Sequence changes in a minibinder designed against a Peptococcus tRNA methyltransferase

The target is tRNA (adenine22-N1)-methyltransferase from Peptococcus.

Target sequence: MSLSERLEAIAAYVPKGGTLADIACDHALLARSLTARGHVSKAIAADLRAEPLRRAKVAAQSEGLSSERLIFRQGNGLEILAPGECDVIVISGVGGKLIQKMLDQVPQVVDQAKRLILSPQRSPWMVRRWASEHQFRIVDERVIMENGYFYEVIVLEPGSAGPPLSDVAIHLGPVLAAGEDLFTRQYLAWRKEADQRALAHMRKVAAENPAVQAKIDYLLCIWQSWEEEYDGFNG

Starting binder sequence: MSRIDRLIEFLREAFAGDPSLLEALIDMIEEDADEYDDDDDQADGRILYYVDFFLGDDYDDELDEFIASIR

Co-folded model of the target and the binder:
Amino acid sequence: MSLSERLEAIAAYVPKGGTLADIACDHALLARSLTARGHVSKAIAADLRAEPLRRAKVAAQSEGLSSERLIFRQGNGLEILAPGECDVIVISGVGGKLIQKMLDQVPQVVDQAKRLILSPQRSPWMVRRWASEHQFRIVDERVIMENGYFYEVIVLEPGSAGPPLSDVAIHLGPVLAAGEDLFTRQYLAWRKEADQRALAHMRKVAAENPAVQAKIDYLLCIWQSWEEEYDGFNG
Amino acid sequence: MSRIDRLIEFLREAFAGDPSLLEALIDMIEEDADEYDDDDDQADGRILYYVDFFLGDDYDDELDEFIASIR
């Protein structure tokens, strides 16, 4: 079974031999692939929707995957897990706000996980803000392009985060913002151009809307601080 | 109906907050879309980024479902 580039990036962060929870799994391609490879000892694939799970079960059976090694659960977010049941929790394919809500709803499950691998469809800064406000560290980040869109993978582990993350680190990602590889630099340039264009548009309407002015001030501060903290794009 | 027109229609129907904030966002989207070809994936990604940054807190679940429906 071949995974998309995004799912392969997520898979690369799943430790070998551990137990995996694949949350909001859709057709459970990640859980099925890692189980088939023998990469994980056990996987739990969960989704709120019955039909994707039914199709995933049929596919897993045709792939010869044992129901003792790959378990399907229908339910809401992390509520389907017992504390300590899985070493690694993956949440991908949903927005950052929903990820935050899932993590907040079942802290006893989250606090016993050894690693969270989070790939929000949008609002990645909400995931980083959550980590900064909780006992989790950002241990790595990656950016992937899939079907014309950029997606981030954010890897968290329990532990003291130290000082709260700066606004730059929350907005851009502390690992991504410091990234020196060409693709990450291209992503940061894309982010900067998008923000500059948004600033130009927002300035036309800011006088009548204080919330718009606040967003302007935020973006200006982000990119100035990035230049100061991370040396920008060498100049 | 283009993906951008569908997005604007969704925002008008789903947004419950400050109408002038919504109109500001719609003006941004329309102006940015006019500068690019219909097939410009970068413009689509940039416009969805604006929506996410601007309104993400207000429409989390419904926006997620809509973005999935238009890719």
């Amino acid at each position: 079974m071949s995974l998309s580039e995004r799912l392969e990036a997520i898979a690369a962060y799943v430790p070998k031999g551990g137990t995996l929870a694949d949350i909001a799994c859709d057709h459970a391609l990640l859980a099925r692939s890692l189980t088939a490879r023998g990469h994980v000892s056990k996987a739990i694939a969960a989704d709120l929707r019955a039909e994707p799970l039914r199709r995933a079960k049929v596919a897993a059976q045709s792939e010869g995957l044992s129901s003792e090694r790959l378990i399907f659960r229908q339910g809401n977010g992390l509520e389907i897990l017992a504390p300590g049941e899985c070493d690694v929790i993956v949440i991908s394919g949903v927005g950052g706000k929903l990820i935050q809500k899932m993590l907040d709803q079942v802290p006893q499950v989250v606090d016993q996980a050894k690693r969270l691998i989070l790939s929000p469809q949008r609002s990645p800064w909400m995931v980083r803000r959550w980590a900064s406000e909780h006992q989790f560290r950002i241990v790595d980040e990656r950016v992937i392009m899939e079907n014309g869109y950029f997606y981030e993978v954010i890897v968290l582990e329990p532990g003291s985060a130290g000082p709260p993350l700066s606004d730059v680190a929350i907005h851009l990602g502390p690992v991504l913002a410091a990234g020196e590889d060409l693709f990450t630099r291209q992503y940061l340039a894309w982010r900067k151009e998008a923000d500059q264009r948004a600033l130009a548009h927002m300035r036309k309407v800011a006088a009548e809307n204080p919330a718009v002015q606040a967003k302007i001030d935020y973006l200006l501060c982000i990119w100035q601080s990035w230049e100061e903290e991370y040396d920008g794009f060498n100049g | 109906m283009s993906r951008i027109d569908r997005l604007i229609e969704f925002l008008r129907e789903a947004f419950a907050g400050d109408p002038s904030l919504l109109e500001a966002l719609i003006d941004m989207i329309e102006e940015d879309a006019d500068e690019y070809d219909d097939d410009d994936d970068q413009a689509d990604g940039r416009i969805l980024y604006y929506v996410d940054f601007f309104l993400g807190d207000d429409y989390d679940d419904e926006l997620d479902e809509f973005i999935a429906s238009i890719r």

All structures and effects described here come from computational prediction and comparison of modelled interfaces, not from measurement.

Mutant 1 introduces p.Asp32Glu, p.Asp44Asn and p.Asp57Glu into the starting binder, and predicted affinity increases. Loop residue 57 previously offered only a backbone hydrogen bond to target Lys97. The longer glutamate also lies against target Trp125 and Met126 and forms a salt bridge with Arg129, suggesting that reach matters here. Binder Glu32 preserves a salt bridge to target Arg197, while Asn44 makes fuller contact with target Tyr149. This mutant becomes the reference, on which further changes are made.

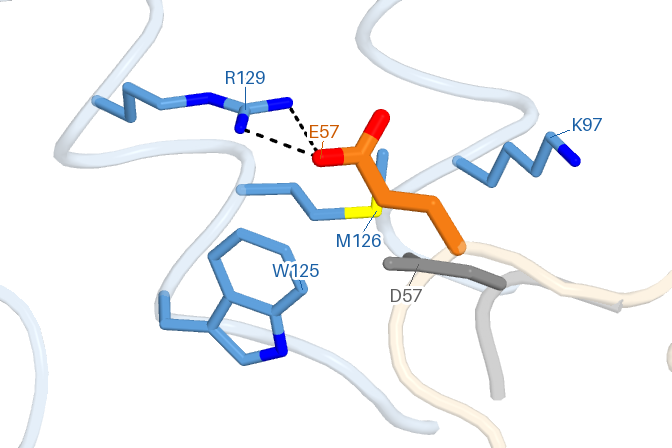
Binder change p.Asp57Glu beside target Lys97, Trp125, Met126 and Arg129, with the old side chain gray, the new one orange and target residues blue. In every panel, a dashed line is a polar contact in that particular model; only those that persist from model to model count as bonds in the text.

Mutant 2, with p.Asp52Asn, p.Phe53Thr and p.Arg71Gln, is predicted to be tolerated. In the binder's third helix, Asn52 gives up the salt bridge to target Arg122 but still hydrogen-bonds to Ser123. The small Thr53 loses phenylalanine's packing against target Lys215, Tyr218 and Leu219, and the terminal Gln71 finds no lasting partner. The binder also shifts position, which may offset these losses. The reference stands.

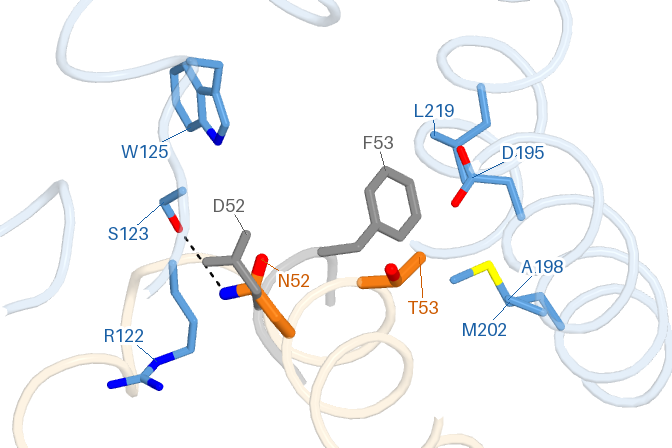
Changes p.Phe53Thr and p.Asp52Asn with target Arg122, Ser123, Trp125, Asp195, Ala198, Met202 and Leu219.

Mutant 3 combines p.Glu31Ile, p.Phe54Asn and p.Ile67Phe. Predicted binding is much weaker, and the changes are dropped. Ile31, in the binder's second helix, still touches target His201 but cannot hydrogen-bond to it or pair with Lys204. Binder Asn54 loses the aromatic contact with target Met202, while residue 67 stays against target Arg122. Removing a hydrophobic ring from the interface is a plausible cost, though it is not tested alone.

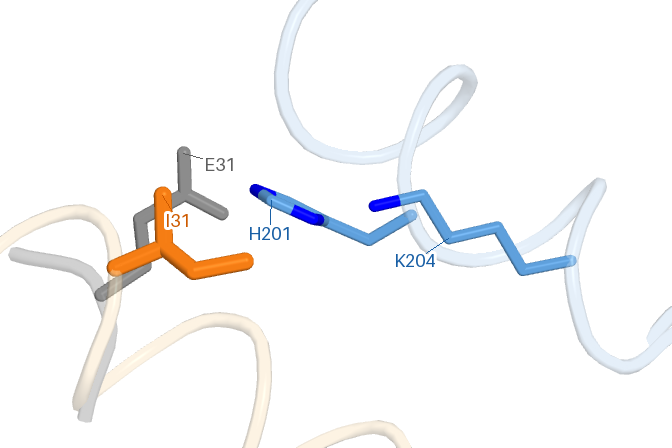
Change p.Glu31Ile with target His201 and Lys204.

In mutant 4, p.Arg46Met and p.Asp52Thr are predicted to destabilize the complex substantially, and neither is kept. Binder Met46 retains contact with target Trp190, adds Ala194 and removes a positive charge near Arg197, with no obvious penalty. Binder Thr52 hydrogen-bonds to target Arg122 but loses the salt bridge and all bonds to Ser123. Since the uncharged Asn52 kept a Ser123 bond and was tolerated, that bond may matter more than the charge.

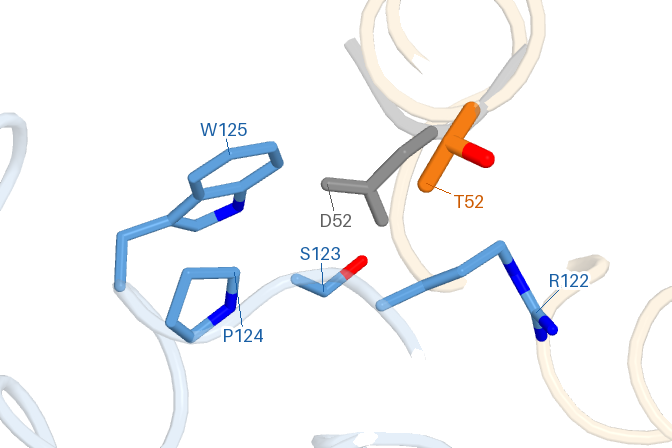
Change p.Asp52Thr with target Arg122, Ser123, Pro124 and Trp125.

Mutant 5 carries p.Phe53Met and p.Tyr59Trp, and predicted affinity is essentially unchanged. The flexible Met53 turns from target Tyr218 and Leu219 toward Asp195 and Ala198. In the binder's loop, Trp59 exchanges contacts with target Lys97 and Ser123 for packing against Arg122. The new contacts apparently balance the old, and the reference is retained.

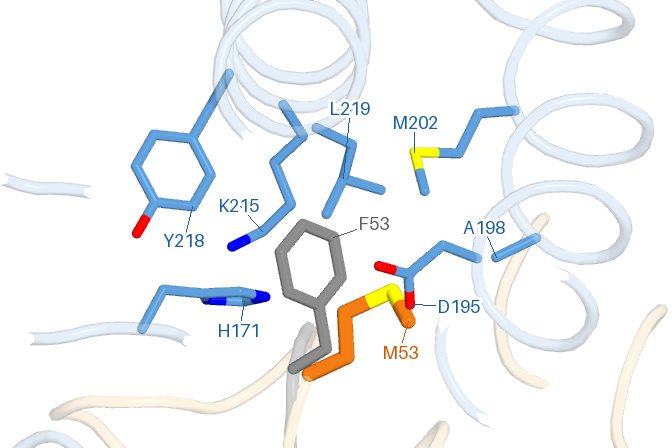
Change p.Phe53Met with target His171, Asp195, Ala198, Met202, Lys215, Tyr218 and Leu219.

For mutant 6, p.Glu31Val, p.Tyr49Phe and p.Asp61Asn are predicted to diminish binding, so they are discarded. Phe49 occupies the same third-helix site against target Trp190 and Ala194, but without a hydroxyl it cannot hydrogen-bond to Arg191 and Asp195. Binder Val31 loses the polar links to target His201 and Lys204, and Asn61 the salt bridge to target Lys101. Each change removes a polar interaction, and their costs cannot be separated.

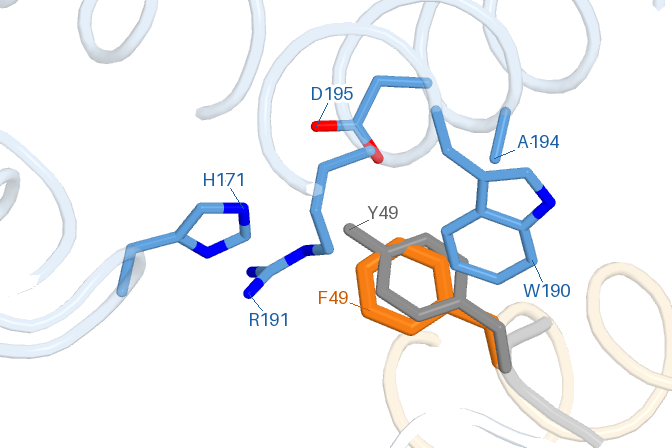
Change p.Tyr49Phe with target His171, Trp190, Arg191, Ala194 and Asp195.

Mutant 7 pairs p.Leu21Met with p.Ala24Leu in the second helix and is predicted to be advantageous. Met21 meets the same target residues as leucine did: Ala211, Val212 and Lys215. Whereas binder Ala24 only grazed target Val205, leucine reaches His201, Met202 and Val212. Better filling of this largely nonpolar surface is the likely explanation. The mutant becomes the reference.

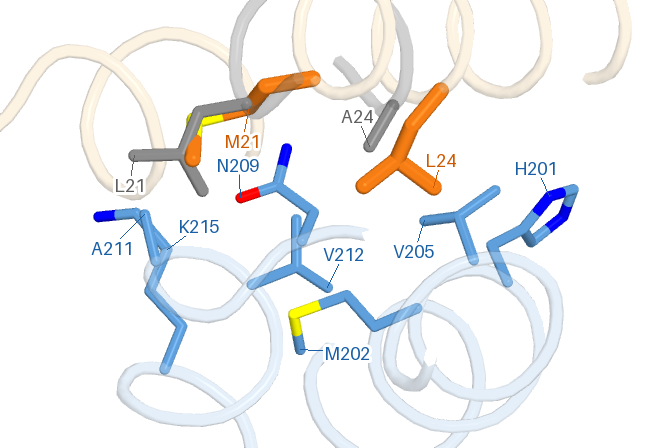
Changes p.Leu21Met and p.Ala24Leu with target His201, Met202, Val205, Asn209, Ala211, Val212 and Lys215.

With p.Phe54Trp and p.Arg71Met in mutant 8, predicted affinity decreases. Binder Trp54 still rests on target Met202 and Lys215 and adds a backbone hydrogen bond to the latter, but its neighbor Phe53 loses contacts with both. The larger ring may crowd the site. Binder Met71 also loses arginine's contact with target Tyr149. Neither change is carried forward.

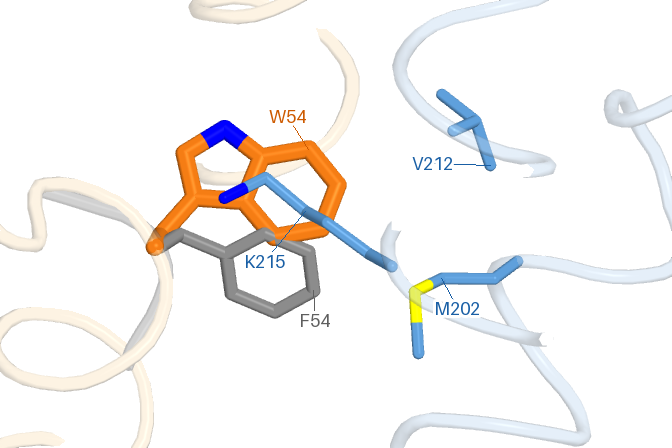
Change p.Phe54Trp with target Met202, Val212 and Lys215.

Mutant 9 places p.Gly45Ala and p.Tyr50His in the third helix, and the pair is predicted to stabilize the complex. Alanine supplies a methyl group against target Tyr149, which glycine scarcely reached, and generally suits a helix better. Binder His50 remains on target Ala194 but loses tyrosine's hydrogen bond there and its contact with Ala198. Nearby, binder Arg46 gains a salt bridge to target Glu193, which may contribute. Both changes enter the reference.

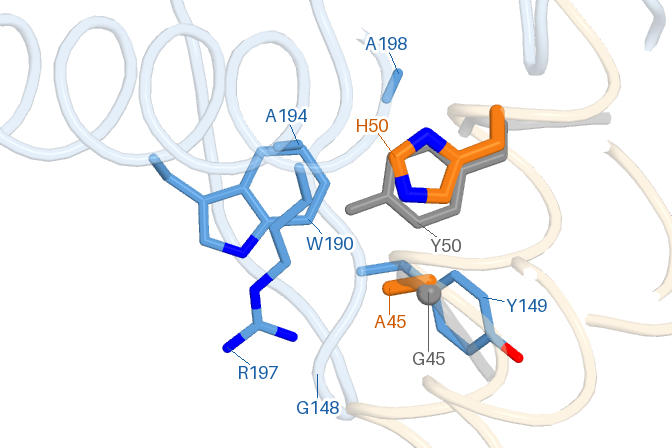
Changes p.Tyr50His and p.Gly45Ala with target Gly148, Tyr149, Trp190, Ala194, Arg197 and Ala198.

Mutant 10, comprising p.Phe53Tyr, p.Leu55Phe and p.Arg71Asp, is predicted to be damaging and is set aside. Binder Tyr53 keeps the ring contacts and adds hydrogen bonding to target Lys215, while residue 55 has no consistent target contact in either form. Binder Asp71 loses arginine's contacts with target Gln121 and Tyr149, but Gln71 also left the target without apparent cost. The contacts therefore do not readily explain the result.

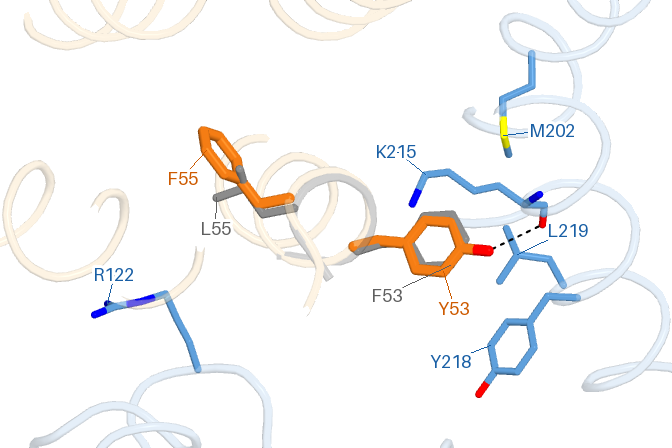
Changes p.Phe53Tyr and p.Leu55Phe with target Arg122, Met202, Lys215, Tyr218 and Leu219.

In mutant 11, p.Ser20Ile, p.Met28Ile and p.Asp41Thr are predicted to boost binding. Ile20 trades serine's hydrogen bond to target Asn209 for packing against Val205, Glu208 and Asn209, plausibly extending the second helix's nonpolar face. Binder Ile28 preserves the contacts with target Ala198 and His201, and Thr41 moves from target Asn147 to Gly148 while staying on Tyr149. All three are adopted into the reference.

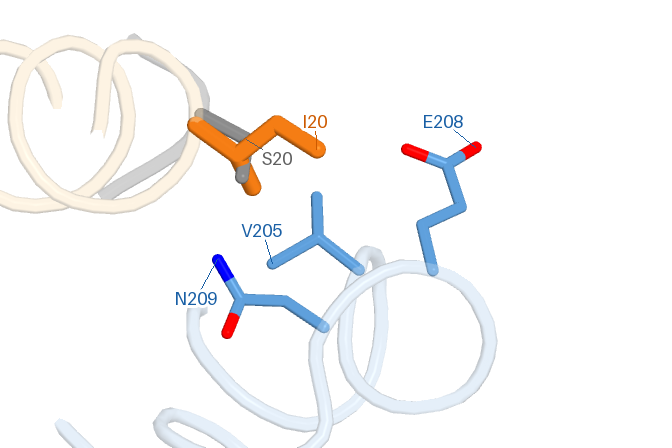
Change p.Ser20Ile with target Val205, Glu208 and Asn209.

Mutant 12 contains p.Glu35Tyr and p.Arg71Met, which are predicted to be neutral. Binder Tyr35 lies against target Arg197 as glutamate did. Met71 loses target Gln121 but stays against Tyr149 and Tyr151, so a nonpolar chain seems adequate here. This also points toward Trp54 as the liability in mutant 8, although the backgrounds differ. The reference remains in place.

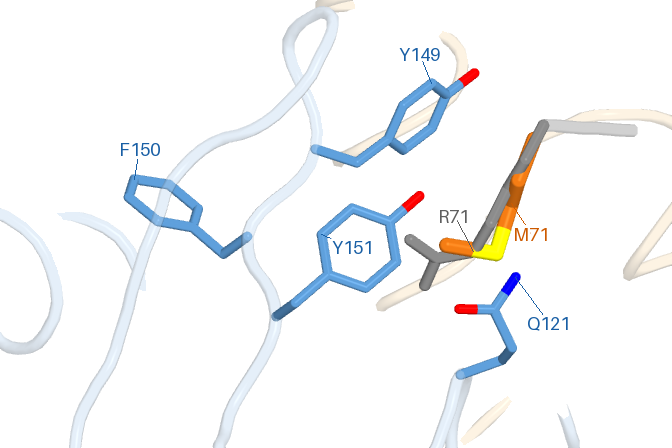
Change p.Arg71Met with target Gln121, Tyr149, Phe150 and Tyr151.

Mutant 13 brings together p.Glu31Phe, p.Glu57Gln and p.Asp61Phe; predicted binding is about the same, and none is adopted. Binder Gln57 keeps its packing and replaces the salt bridge to target Arg129 with a hydrogen bond, consistent with length mattering more than charge. Binder Phe31 retains only packing on target His201, losing its hydrogen bond and the Arg197 salt bridge. Phe61, in the fourth helix, may compensate through new packing on target Lys97, Leu98 and Lys101.

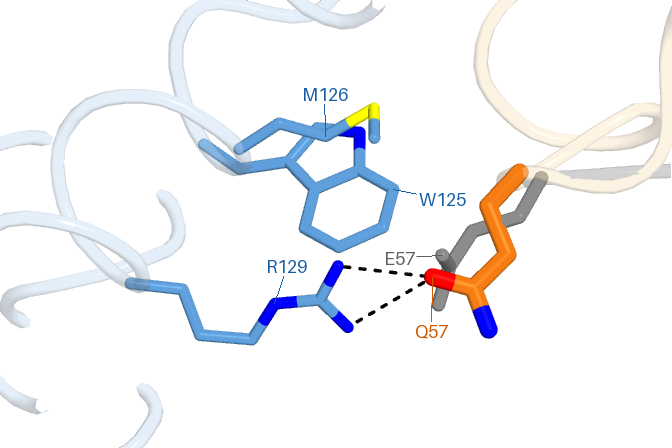
Change p.Glu57Gln with target Trp125, Met126 and Arg129.

The changes in mutant 14, p.Glu31Asp, p.Gly56Pro and p.Arg71Ser, are predicted to be tolerated. Though shorter, binder Asp31 maintains the salt bridge to target Arg197 and the hydrogen bond to His201. Loop residue Pro56 gives up only glancing contacts with target Trp125 and Met126. Binder Ser71 no longer engages the target, again suggesting that this terminal side chain is dispensable. The reference is unaltered.

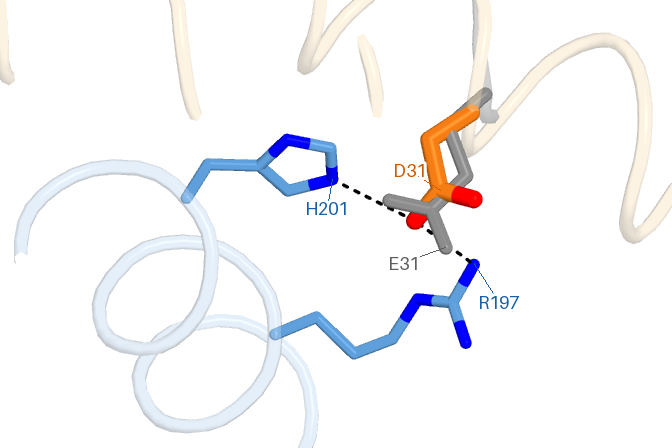
Change p.Glu31Asp with target Arg197 and His201.

Mutant 15 has p.Ala45Gln, p.Arg46Lys and p.Asp61Glu, and predicted binding is weaker. Binder Gln45 adds contacts with target Phe150 and Trp190, and Glu61 forms a salt bridge with target Lys101. Binder Lys46 keeps the salt bridge to target Glu193 but packs only on Trp190, where arginine also covered Glu193 and Ala194. The added contacts leave the decline poorly explained, although both mutants lacking Arg46 fare worse. These changes are not kept.

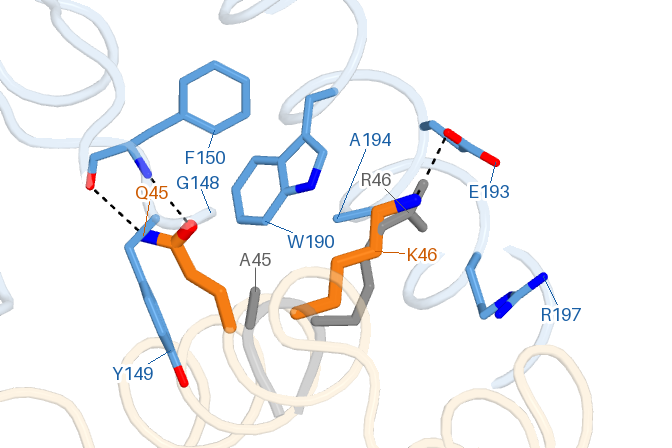
Changes p.Arg46Lys and p.Ala45Gln with target Gly148, Tyr149, Phe150, Trp190, Glu193, Ala194 and Arg197.

The best design is mutant 11, which also inherits the changes of mutants 1, 7 and 9. Its interface is confidently modelled, and its predicted binding is far stronger than that of the starting binder.

Final binder sequence: MSRIDRLIEFLREAFAGDPIMLELLIDIIEEEADEYDDDDTQANARILYHVDFFLGEDYDDELDEFIASIR

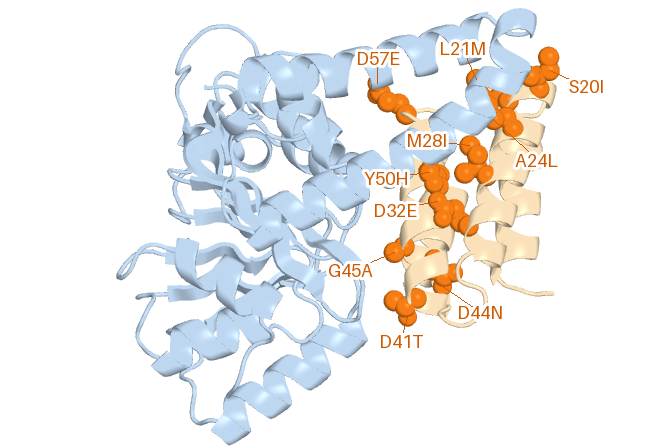
The final complex, with the target pale blue, the binder pale orange and side chains that differ from the start as orange spheres.

The predictions favor substantial nonpolar side chains at binder positions 20, 21, 24 and 28, covering the target surface from Ala198 to Lys215. In the third helix they favor alanine at 45 against target Tyr149, arginine at 46 beside Glu193, histidine at 50, a tyrosine at 49 that bonds to Arg191 and Asp195, and phenylalanine at 54 against Met202. Position 52 appears to need a side chain that hydrogen-bonds to target Ser123, and position 57 a polar one long enough to reach Arg129. Acidic residues at 31 and 32 suit target Arg197, while positions 35, 53 and 71 accept several alternatives.

The predictions argue against threonine at 52, replacing Arg46 or Phe54, removing the Tyr49 hydroxyl, and isoleucine or valine at 31. Because every change was made alongside others, these preferences remain inferences from combinations.